The site on this Mycobacteriales phosphodiesterase posed a mixed chemical problem. Its strands, loops and a short stretch of helix placed nonpolar side chains beside charged groups, so a binder had to cover the former without burying the latter unpaired. The starting design was a helical minibinder of 76 residues.

Target sequence: MSDKTTGQARPLIGYVTHEIAPQITPAPIGRAWMSEMRQGWPHRCLPMLIANQSGWEVRNRNAFTATWMGGDDRTNLMIAPDTRESGQFLPSSHFGYGILTWHLPMLFRTPPGYNLLVRGPANHPKDAISPLEGIVETDWSSSSFSMNWKFTREFMPVRFEVDEPICMIVPQRRAELEEFAPELRPIESDEELHRKHEFFLGSRGALGREQEAADGATGERVPWQGDYTRGRHSDGESGADDHQTRRRLRPFAAPQPEHRD

Starting binder sequence: MDFEEVLELLEEALERAENGEELARVFRDAFRIYRNPDASPDDRDRARDIMKRVVRKASDLDPGVAVRILDLAEDI

A model of the two together, with the target as the first chain:
């Protein structure tokens, strides 16, 4: 917001704690499953595309298959890497309870007052296992960085490929959420908003009827309006001047010689 | 059905197993006991232990064998 006028970037620093660093890059806009759906319709959902790009992804270095054999014991989570040489960044069963843990060879620093959200990759559904999330005060904490995934089904083998994303990191201003004063109001309390919403509903209904007529007897349809993507209201009026159709996160720069450890 | 006798035979078969095919058969049979609604908690624990040991032995032979053994549960 106001910081745009200064043009000054906020530092996000990853300290590499091992000779070989994990690959970490801006999250890509697309997902394979989105391209596989009929007509690629998920690629027309701008909110999902923005969410896809709203962080940096850490990627898996070594392919493996893991299966949770039930129960709470750490040894009931079996991990089989493709090769014996895969060990350095291979996840382990650290906590038990079907929790798969990567111990990442990185320590992050954010500017004063910023946390780091560590979550699963955005819009990356995976069967039998789900990522866990955490928020770390990375402006001061020197704790180890790890990523956890929890198995949700016994005896369902789960495959992680080389370069498959395993987490996404997102800097967040501490206590920003607490600055909001949430309120519920009837839509009728704002006449202009109410009229624009009614216009939106009318436009969507008309598009749906046209799609049904084009699809023939079954009426199968994919309702889609492009107004939000164009940054416009359904009545053609402009939305925000700073509307985003993509994110352009900066990549991590390579270590400089004078900062090498 | 006496699961204890079958589990003892599976443990003996595990010790004798020399290849992925033999290990796969032990895994499949242990899993059938594990999933059997008549199996006691102790029978299920013992079957799980056999399956864990199969995977460990498969890993010692070759990582590819261990991967194939873990994939078997999806087919069962």
């Amino acid at each position: 917001m106001s910081d745009k006028t200064t043009g000054q970037a906020r530092p996000l620093i990853g300290y590499v704690t091992h000779e070989i660093a994990p690959q970490i890059t801006p999250a890509p806009i697309g997902r394979a499953w989105m391209s596989e759906m009929r007509q690629g319709w998920p690629h027309r959902c701008l909110p999902m595309l923005i969410a896809n790009q709203s962080g940096w992804e850490v990627r898996n270095r070594n392919a493996f298959t893991a299966t949770w054999m039930g129960g709470d014991d750490r040894t009931n989570l079996m991990i089989a890497p493709d090769t014996r040489e895969s060990g350095q960044f291979l996840p382990s069963s650290h906590f038990g309870y079907g929790i798969l843990t990567w111990h990442l060879p990185m320590l992050f620093r954010t500017p004063p007052g910023y946390n780091l959200l560590v979550r699963g990759p955005a819009n990356h559904p995976k069967d039998a296992i789900s990522p866990l999330e955490g928020i770390v005060e990375t402006d001061w904490s020197s704790s180890s960085f790890s990523m956890n995934w929890k198995f949700t089904r016994e005896f369902m083998p789960v495959r992680f490929e080389v370069d498959e994303p395993i987490c996404m990191i997102v800097p967040q201003r501490r206590a920003e959420l607490e600055e909001f004063a949430p309120e519920l109001r009837p839509i009728e309390s704002d006449e202009e908003l109410h009229r624009k919403h009614e216009f939106f509903l009318g436009s969507r209904g008309a598009l749906g009827r046209e799609q049904e007529a084009a699809d023939g007897a079954t009426g199968e349809r994919v309702p889609w309006q492009g107004d939000y993507t164009r940054g416009r209201h359904s009545d053609g009026e402009s939305g925000a001047d700073d509307h985003q159709t993509r994110r352009r996160l900066r990549p991590f720069a390579a270590p400089q010689p004078e900062h090498r450890d | 059905m006496d699961f204890e006798e079958v589990l003892e035979l599976l443990e003996e078969a595990l010790e004798r197993a020399e290849n992925g095919e033999e290990l796969a058969r032990v895994f499949r049979d242990a899993f059938r006991i594990y999933r059997n609604p008549d199996a006691s908690p102790d029978d299920r624990d013992r079957a799980r232990d056999i399956m864990k040991r199969v995977v460990r032995k498969a890993s010692d032979l070759d990582p590819g064998v261990a991967v194939r053994i873990l994939d078997l549960a999806e087919d069962i």

All structures and binding effects described here were predicted by computation, and none was measured. Every substitution was made in the binder, and each variant was built from and compared with the working design, the best one up to that point.

## Variant 1: positions 70 and 71

Due to Leu70Glu and Asp71Asn, the predicted interaction was severely undermined. In the binder's fourth helix, Leu70 had rested against target Thr65, while Asp71 only grazed the target. The variant could not be placed reliably, so its contacts were unknown. One possible cause was the cost of stripping water from a carboxylate where leucine had been.

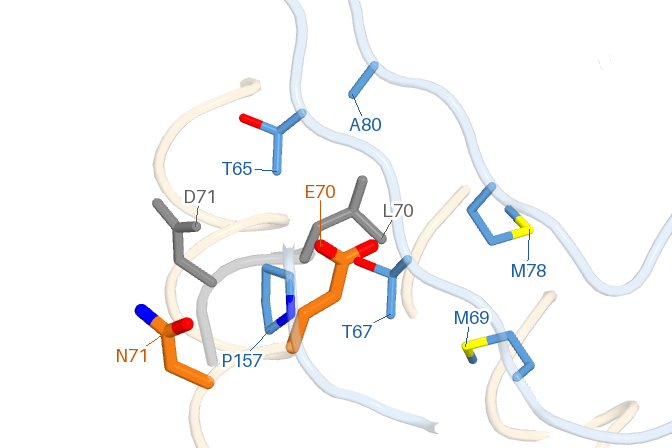
Leu70Glu and Asp71Asn near target Thr65, Met78 and Pro157, with old side chains in gray, new ones in orange and target residues in blue. These views use one predicted model apiece and draw its polar contacts as dashes; some don't hold up in repeat predictions, and the text doesn't count them.

## Variant 2: positions 51 and 67

Following Met51Ala and Val67Ile, predicted binding was reduced. Met51, in the third helix, had touched target Met69 and Phe155, but alanine retained only Phe155. Ile67, in the fourth helix, lost valine's contact with target Ala80. The binder shifted, and its Arg48 gave up a hydrogen bond to the backbone of target Met69. Either substitution could have been responsible.

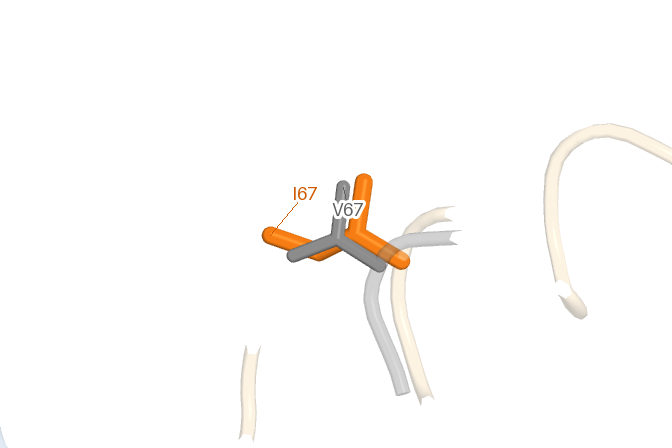
Val67Ile, with the old binder laid onto the new pose and no target residue near enough to draw.

## Variant 3: positions 15 and 60

The Glu15Ala and Asp60Glu variant was expected to bind far more weakly than the working design. Position 15, in the first helix, made no lasting target contact with either side chain. Asp60, in the third helix, and its neighbor Ser59 had formed backbone hydrogen bonds to target Arg84, and these disappeared. Although glutamate preserved the charge, its extra length may have disturbed the local geometry.

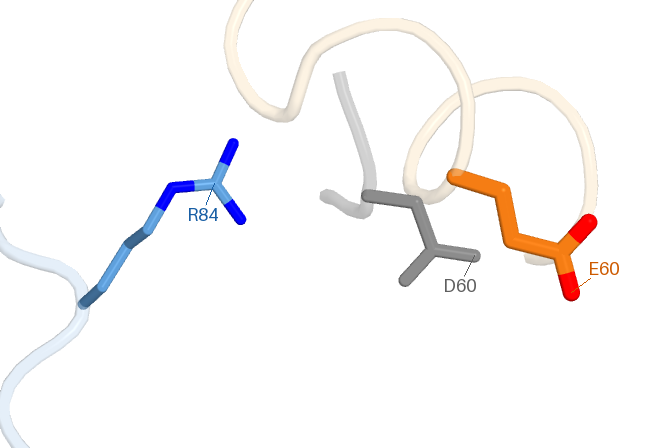
Asp60Glu beside target Arg84.

## Variant 4: positions 15 and 31

With Glu15Ala and Phe31Leu, the modelled interaction was essentially undisturbed. Position 15 stayed clear of the target, and leucine took over the contact with target Phe155 from the second helix, suggesting that an aromatic ring was dispensable there. Neither substitution was retained, but the result pointed to Asp60Glu as the likelier liability in variant 3.

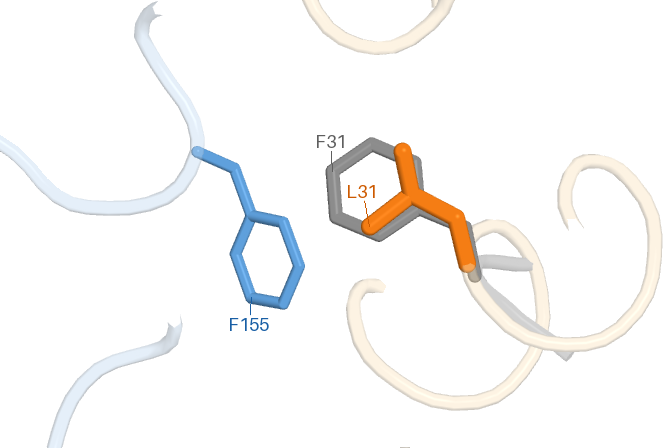
Phe31Leu beside target Phe155.

## Variant 5: positions 27 and 42

Following Phe27Tyr and Asp42Ala, predicted binding was enhanced. In the second helix, Phe27 had only brushed target Met69, whereas tyrosine settled against it, as did binder Lys52. Position 42, in the third helix, remained outside the interface. Fuller coverage of the methionine was a plausible explanation, though the substitutions were not tested apart. Both entered the working design.

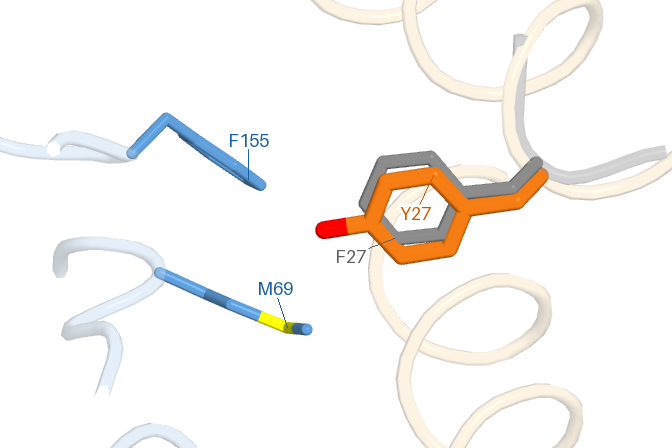
Phe27Tyr beside target Met69 and Phe155.

## Variant 6: positions 63 and 71

The Pro63Arg and Asp71Glu variant was expected to bind more weakly than the working design. Pro63, in the fourth helix, had lain against target Thr83 and Arg84. Arginine also reached target Asp82 but brought its positive charge close to Arg84, and the backbone hydrogen bonds from binder Ser59 and Asp60 were lost. Repulsion may have contributed, outweighing any benefit from Glu71 meeting target Pro157.

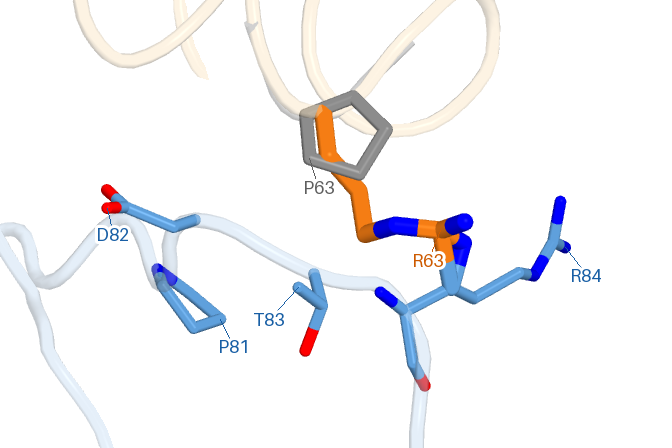
Pro63Arg beside the target loop from Pro81 to Arg84.

## Variant 7: positions 63 and 67

Due to Pro63Leu and Val67Ala, the predicted interaction was undermined. Leucine spread along target Pro81 to Arg84, yet binder Asp60 lost its bond to Arg84, and Ala67 scarcely reached target Ala80. No charge had been added, so the likelier causes were the loss of proline's backbone constraint, of valine's bulk, or of both.

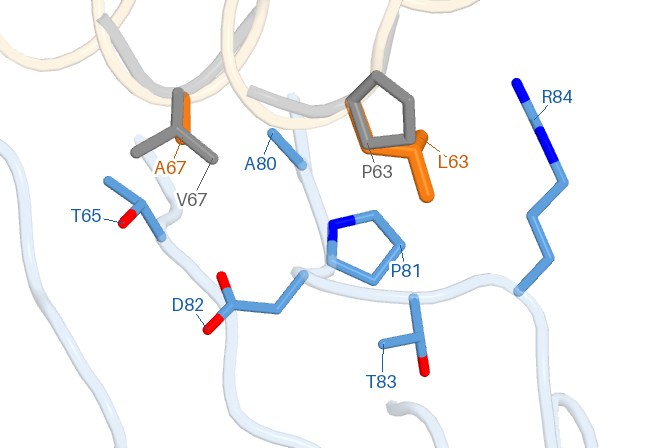
Pro63Leu and Val67Ala near target Ala80 to Arg84.

## Variant 8: positions 31 and 34

Following Phe31Tyr and Tyr34Ala, predicted binding was greatly reduced. Tyr31 still met target Phe155. Tyr34, also in the second helix, had leaned on that ring and hydrogen-bonded to target Glu154, whereas alanine could form no such bond and hardly reached the ring. Binder Tyr27 also moved from target Met69 to Met78. Removing a side chain with both polar and nonpolar roles seemed the likelier cause.

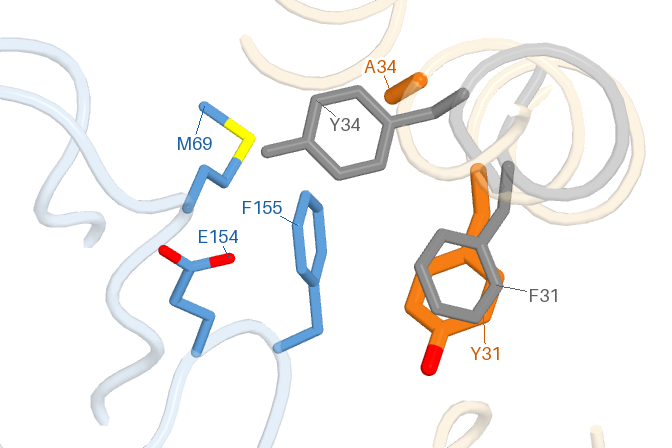
Tyr34Ala and Phe31Tyr near target Met69, Glu154 and Phe155.

## Variant 9: positions 61 and 63

The Leu61Gln and Pro63Lys variant was expected to bind far more weakly than the working design. Leu61, in the third helix, had skimmed target Arg84, and Pro63 had sat against it. No dependable arrangement of the complex emerged. Lysine may have repelled the arginine, or the substitutions may have unsettled the turn between helices.

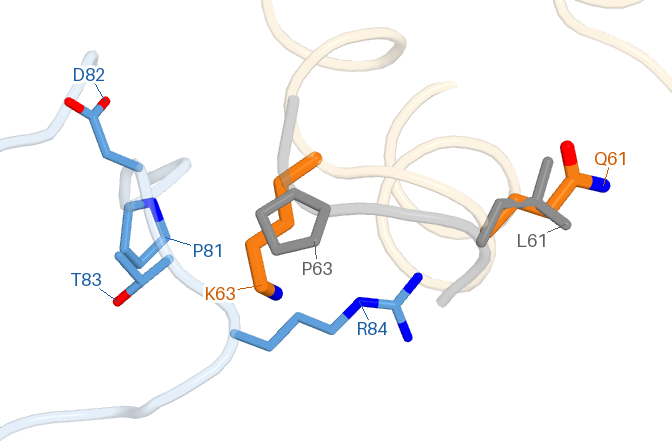
Pro63Lys and Leu61Gln near target Pro81 to Arg84.

## Variant 10: positions 31 and 51

With Phe31Leu and Met51Ala, the modelled interaction was reinforced, and both were carried forward. Leu31 kept target Phe155, and Ala51 kept both Met69 and Phe155. Binder Tyr27 now reached Phe155, while Tyr34 drew against target Glu154 and gained a hydrogen bond to the backbone of target Met69. Smaller side chains may have let their neighbors approach more closely. Neither substitution had been part of a gain before, so the benefit apparently depended on context, such as their pairing or the presence of Tyr27.

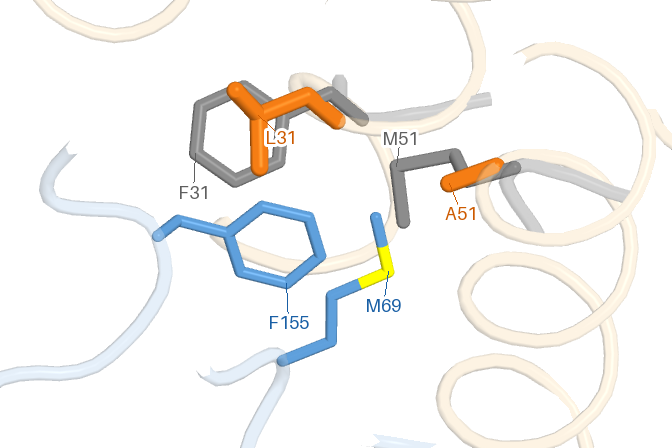
Met51Ala and Phe31Leu beside target Met69 and Phe155.

## Variant 11: positions 60 and 63

Following Asp60Glu and Pro63Arg, predicted binding was sharply reduced. Arg63 touched target Pro81, Asp82 and Arg84 but left Thr83, and binder residues 59 and 60 again lost their backbone bonds to Arg84. This supported the inference that the turn's geometry mattered more than a long side chain's reach.

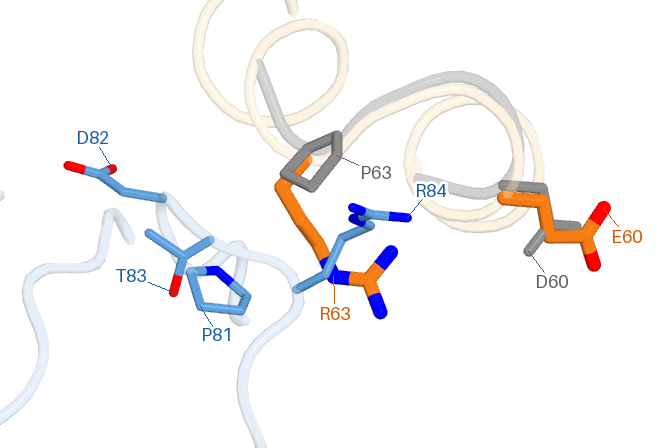
Pro63Arg and Asp60Glu near target Pro81 to Arg84.

## Variant 12: positions 61 and 63

The Leu61Phe and Pro63Ile variant was expected to bind far more weakly than the working design. Leu61 had by now acquired a backbone hydrogen bond to target Arg84, which Phe61 lacked. Ile63 met target Ala80 and Pro81 instead of Thr83 and Arg84, and binder Tyr34 lost its bond to target Met69. The added bulk probably fitted this loop poorly.

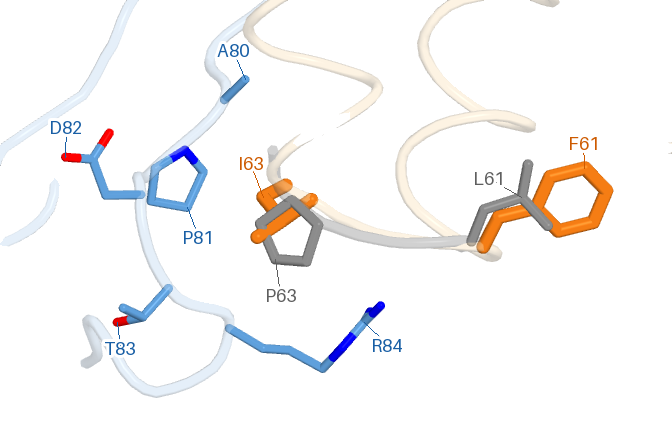
Pro63Ile and Leu61Phe near target Ala80 to Arg84.

## Variant 13: positions 31 and 48

Due to Leu31Val and Arg48Trp, the predicted interaction was severely undermined, and the binder's placement became uncertain. Leu31 had covered target Phe155. Arg48, in the third helix, had touched target Asn76 and hydrogen-bonded to the backbone of Met69. A rigid indole would struggle to imitate that flexible donor, although the shorter, branched valine might also have been at fault.

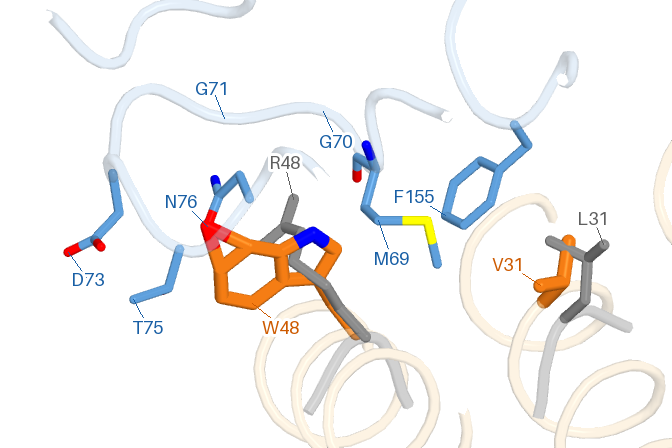
Arg48Trp and Leu31Val near target Met69, Asn76 and Phe155.

## Variant 14: positions 27 and 34

Following Tyr27His and Tyr34Met, predicted binding was greatly reduced, and no trustworthy complex remained to inspect. Tyr27 had spanned target Met69 and Phe155, while Tyr34 had hydrogen-bonded to target Met69 and Glu154. Histidine offered less nonpolar surface and methionine lacked the hydroxyl, so either could explain the loss.

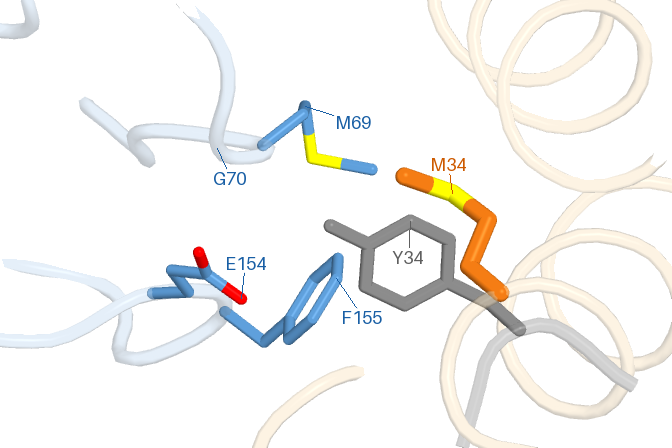
Tyr34Met near target Met69, Glu154 and Phe155.

## Variant 15: positions 71 and 74

The Asp71Asn and Glu74Leu variant was expected to bind more strongly, and it became the working design. Asn71 remained at the fringe of target Thr65 and Pro157, and Leu74, in the fourth helix, kept glutamate's contact with Pro157. The contacts did not explain the gain, since the only other change was binder Arg48 leaving target Asn76. Removing charge beside a nonpolar proline ring may have lowered the cost of shedding water. The acceptance of Asn71 also cast suspicion on Leu70Glu in variant 1.

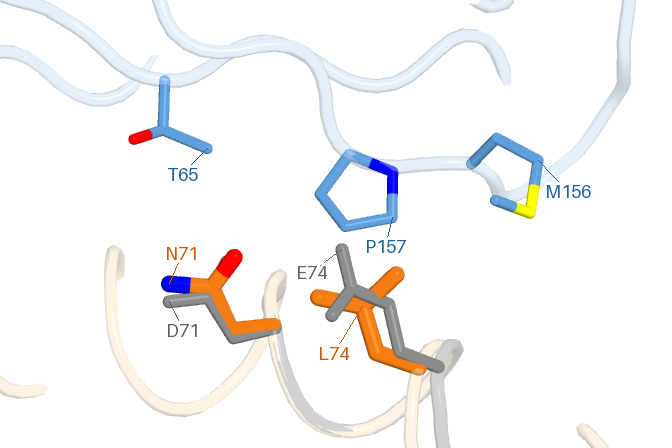
Glu74Leu and Asp71Asn near target Thr65, Met156 and Pro157.

## Variant 16: positions 34 and 70

With Tyr34Asp and Leu70Met, the modelled interaction was undermined. Methionine extended beyond target Thr65 to Ala66, Thr67 and Met78, but Asp34 lost tyrosine's hydrogen bond to target Glu154. Binder Arg48 formed a salt bridge with Glu154 while giving up its bond to target Met69, and binder Tyr27 left Met69 and Phe155. The new contacts apparently failed to compensate for this rearrangement.

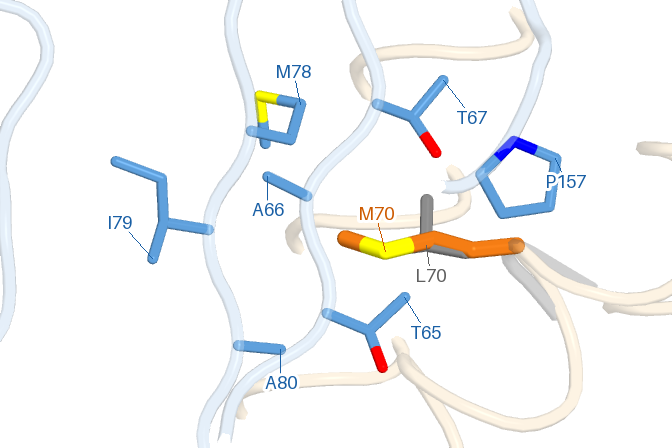
Leu70Met near target Thr65, Ala66, Thr67 and Met78.

## Variant 17: positions 61 and 64

Following Leu61Met and Gly64Ala, predicted binding was essentially unaltered. Met61 made a backbone hydrogen bond to target Arg84, which leucine had only skimmed in the working design. Ala64, in the fourth helix, lightly met target Asp82, and binder Arg48 regained target Asn76. These peripheral additions brought no clear benefit, and neither substitution was kept.

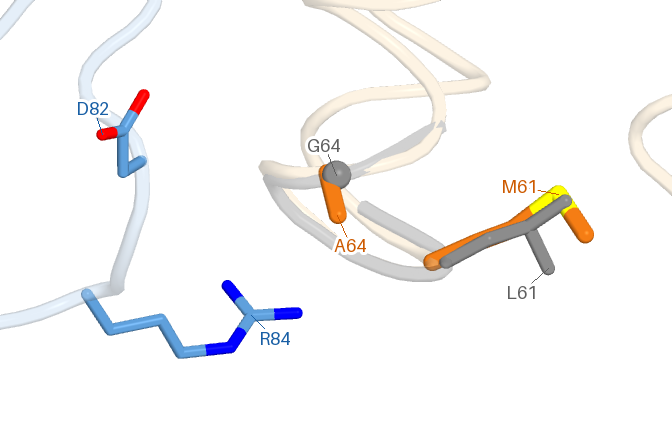
Leu61Met and Gly64Ala near target Asp82 and Arg84.

## The final design

Variant 15 was the best overall, carrying Phe27Tyr, Phe31Leu, Asp42Ala, Met51Ala, Asp71Asn and Glu74Leu. Its interface was modelled with confidence, and it was predicted to bind far better than the starting design.

Final binder sequence: MDFEEVLELLEEALERAENGEELARVYRDALRIYRNPDASPADRDRARDIAKRVVRKASDLDPGVAVRILNLALDI

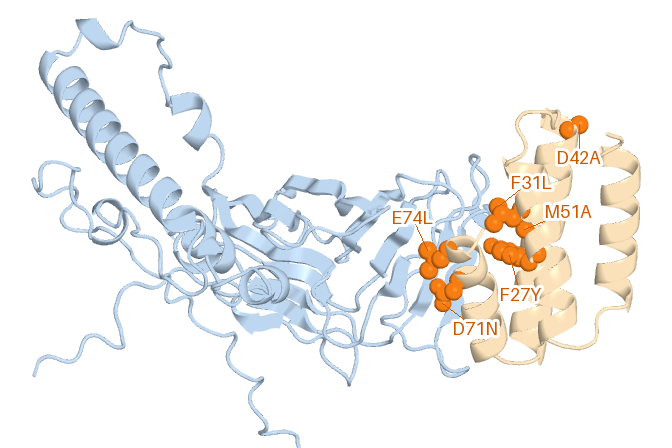
The final complex, with the target in pale blue, the binder in pale orange and side chains that differ from the start as orange spheres.

Because substitutions came in pairs, preferences at single positions remained inferences. The predictions favored close nonpolar coverage of target Met69 and Phe155 by binder Tyr27, Leu31 and a small Ala51. Around that patch they favored hydrogen-bond donors: Tyr34 for target Glu154, Arg48 for the Met69 backbone, and Lys52 for target Thr75 and Asn76. Binder Val55, Val67, Leu70 and Leu74 supplied aliphatic partners for target Met78, Ala80, Thr65 and Pro157, respectively, with a neutral Asn71 alongside.

At target Arg84, the predictions favored preserving the turn, with backbone hydrogen bonds from binder Ser59 and Asp60 and a proline at 63. They argued against replacing that proline with positive or bulky side chains, lengthening Asp60, removing Tyr34, or putting an acid at 70 or tryptophan at 48. Extra contacts offered no predicted advantage when they came at the expense of these hydrogen bonds.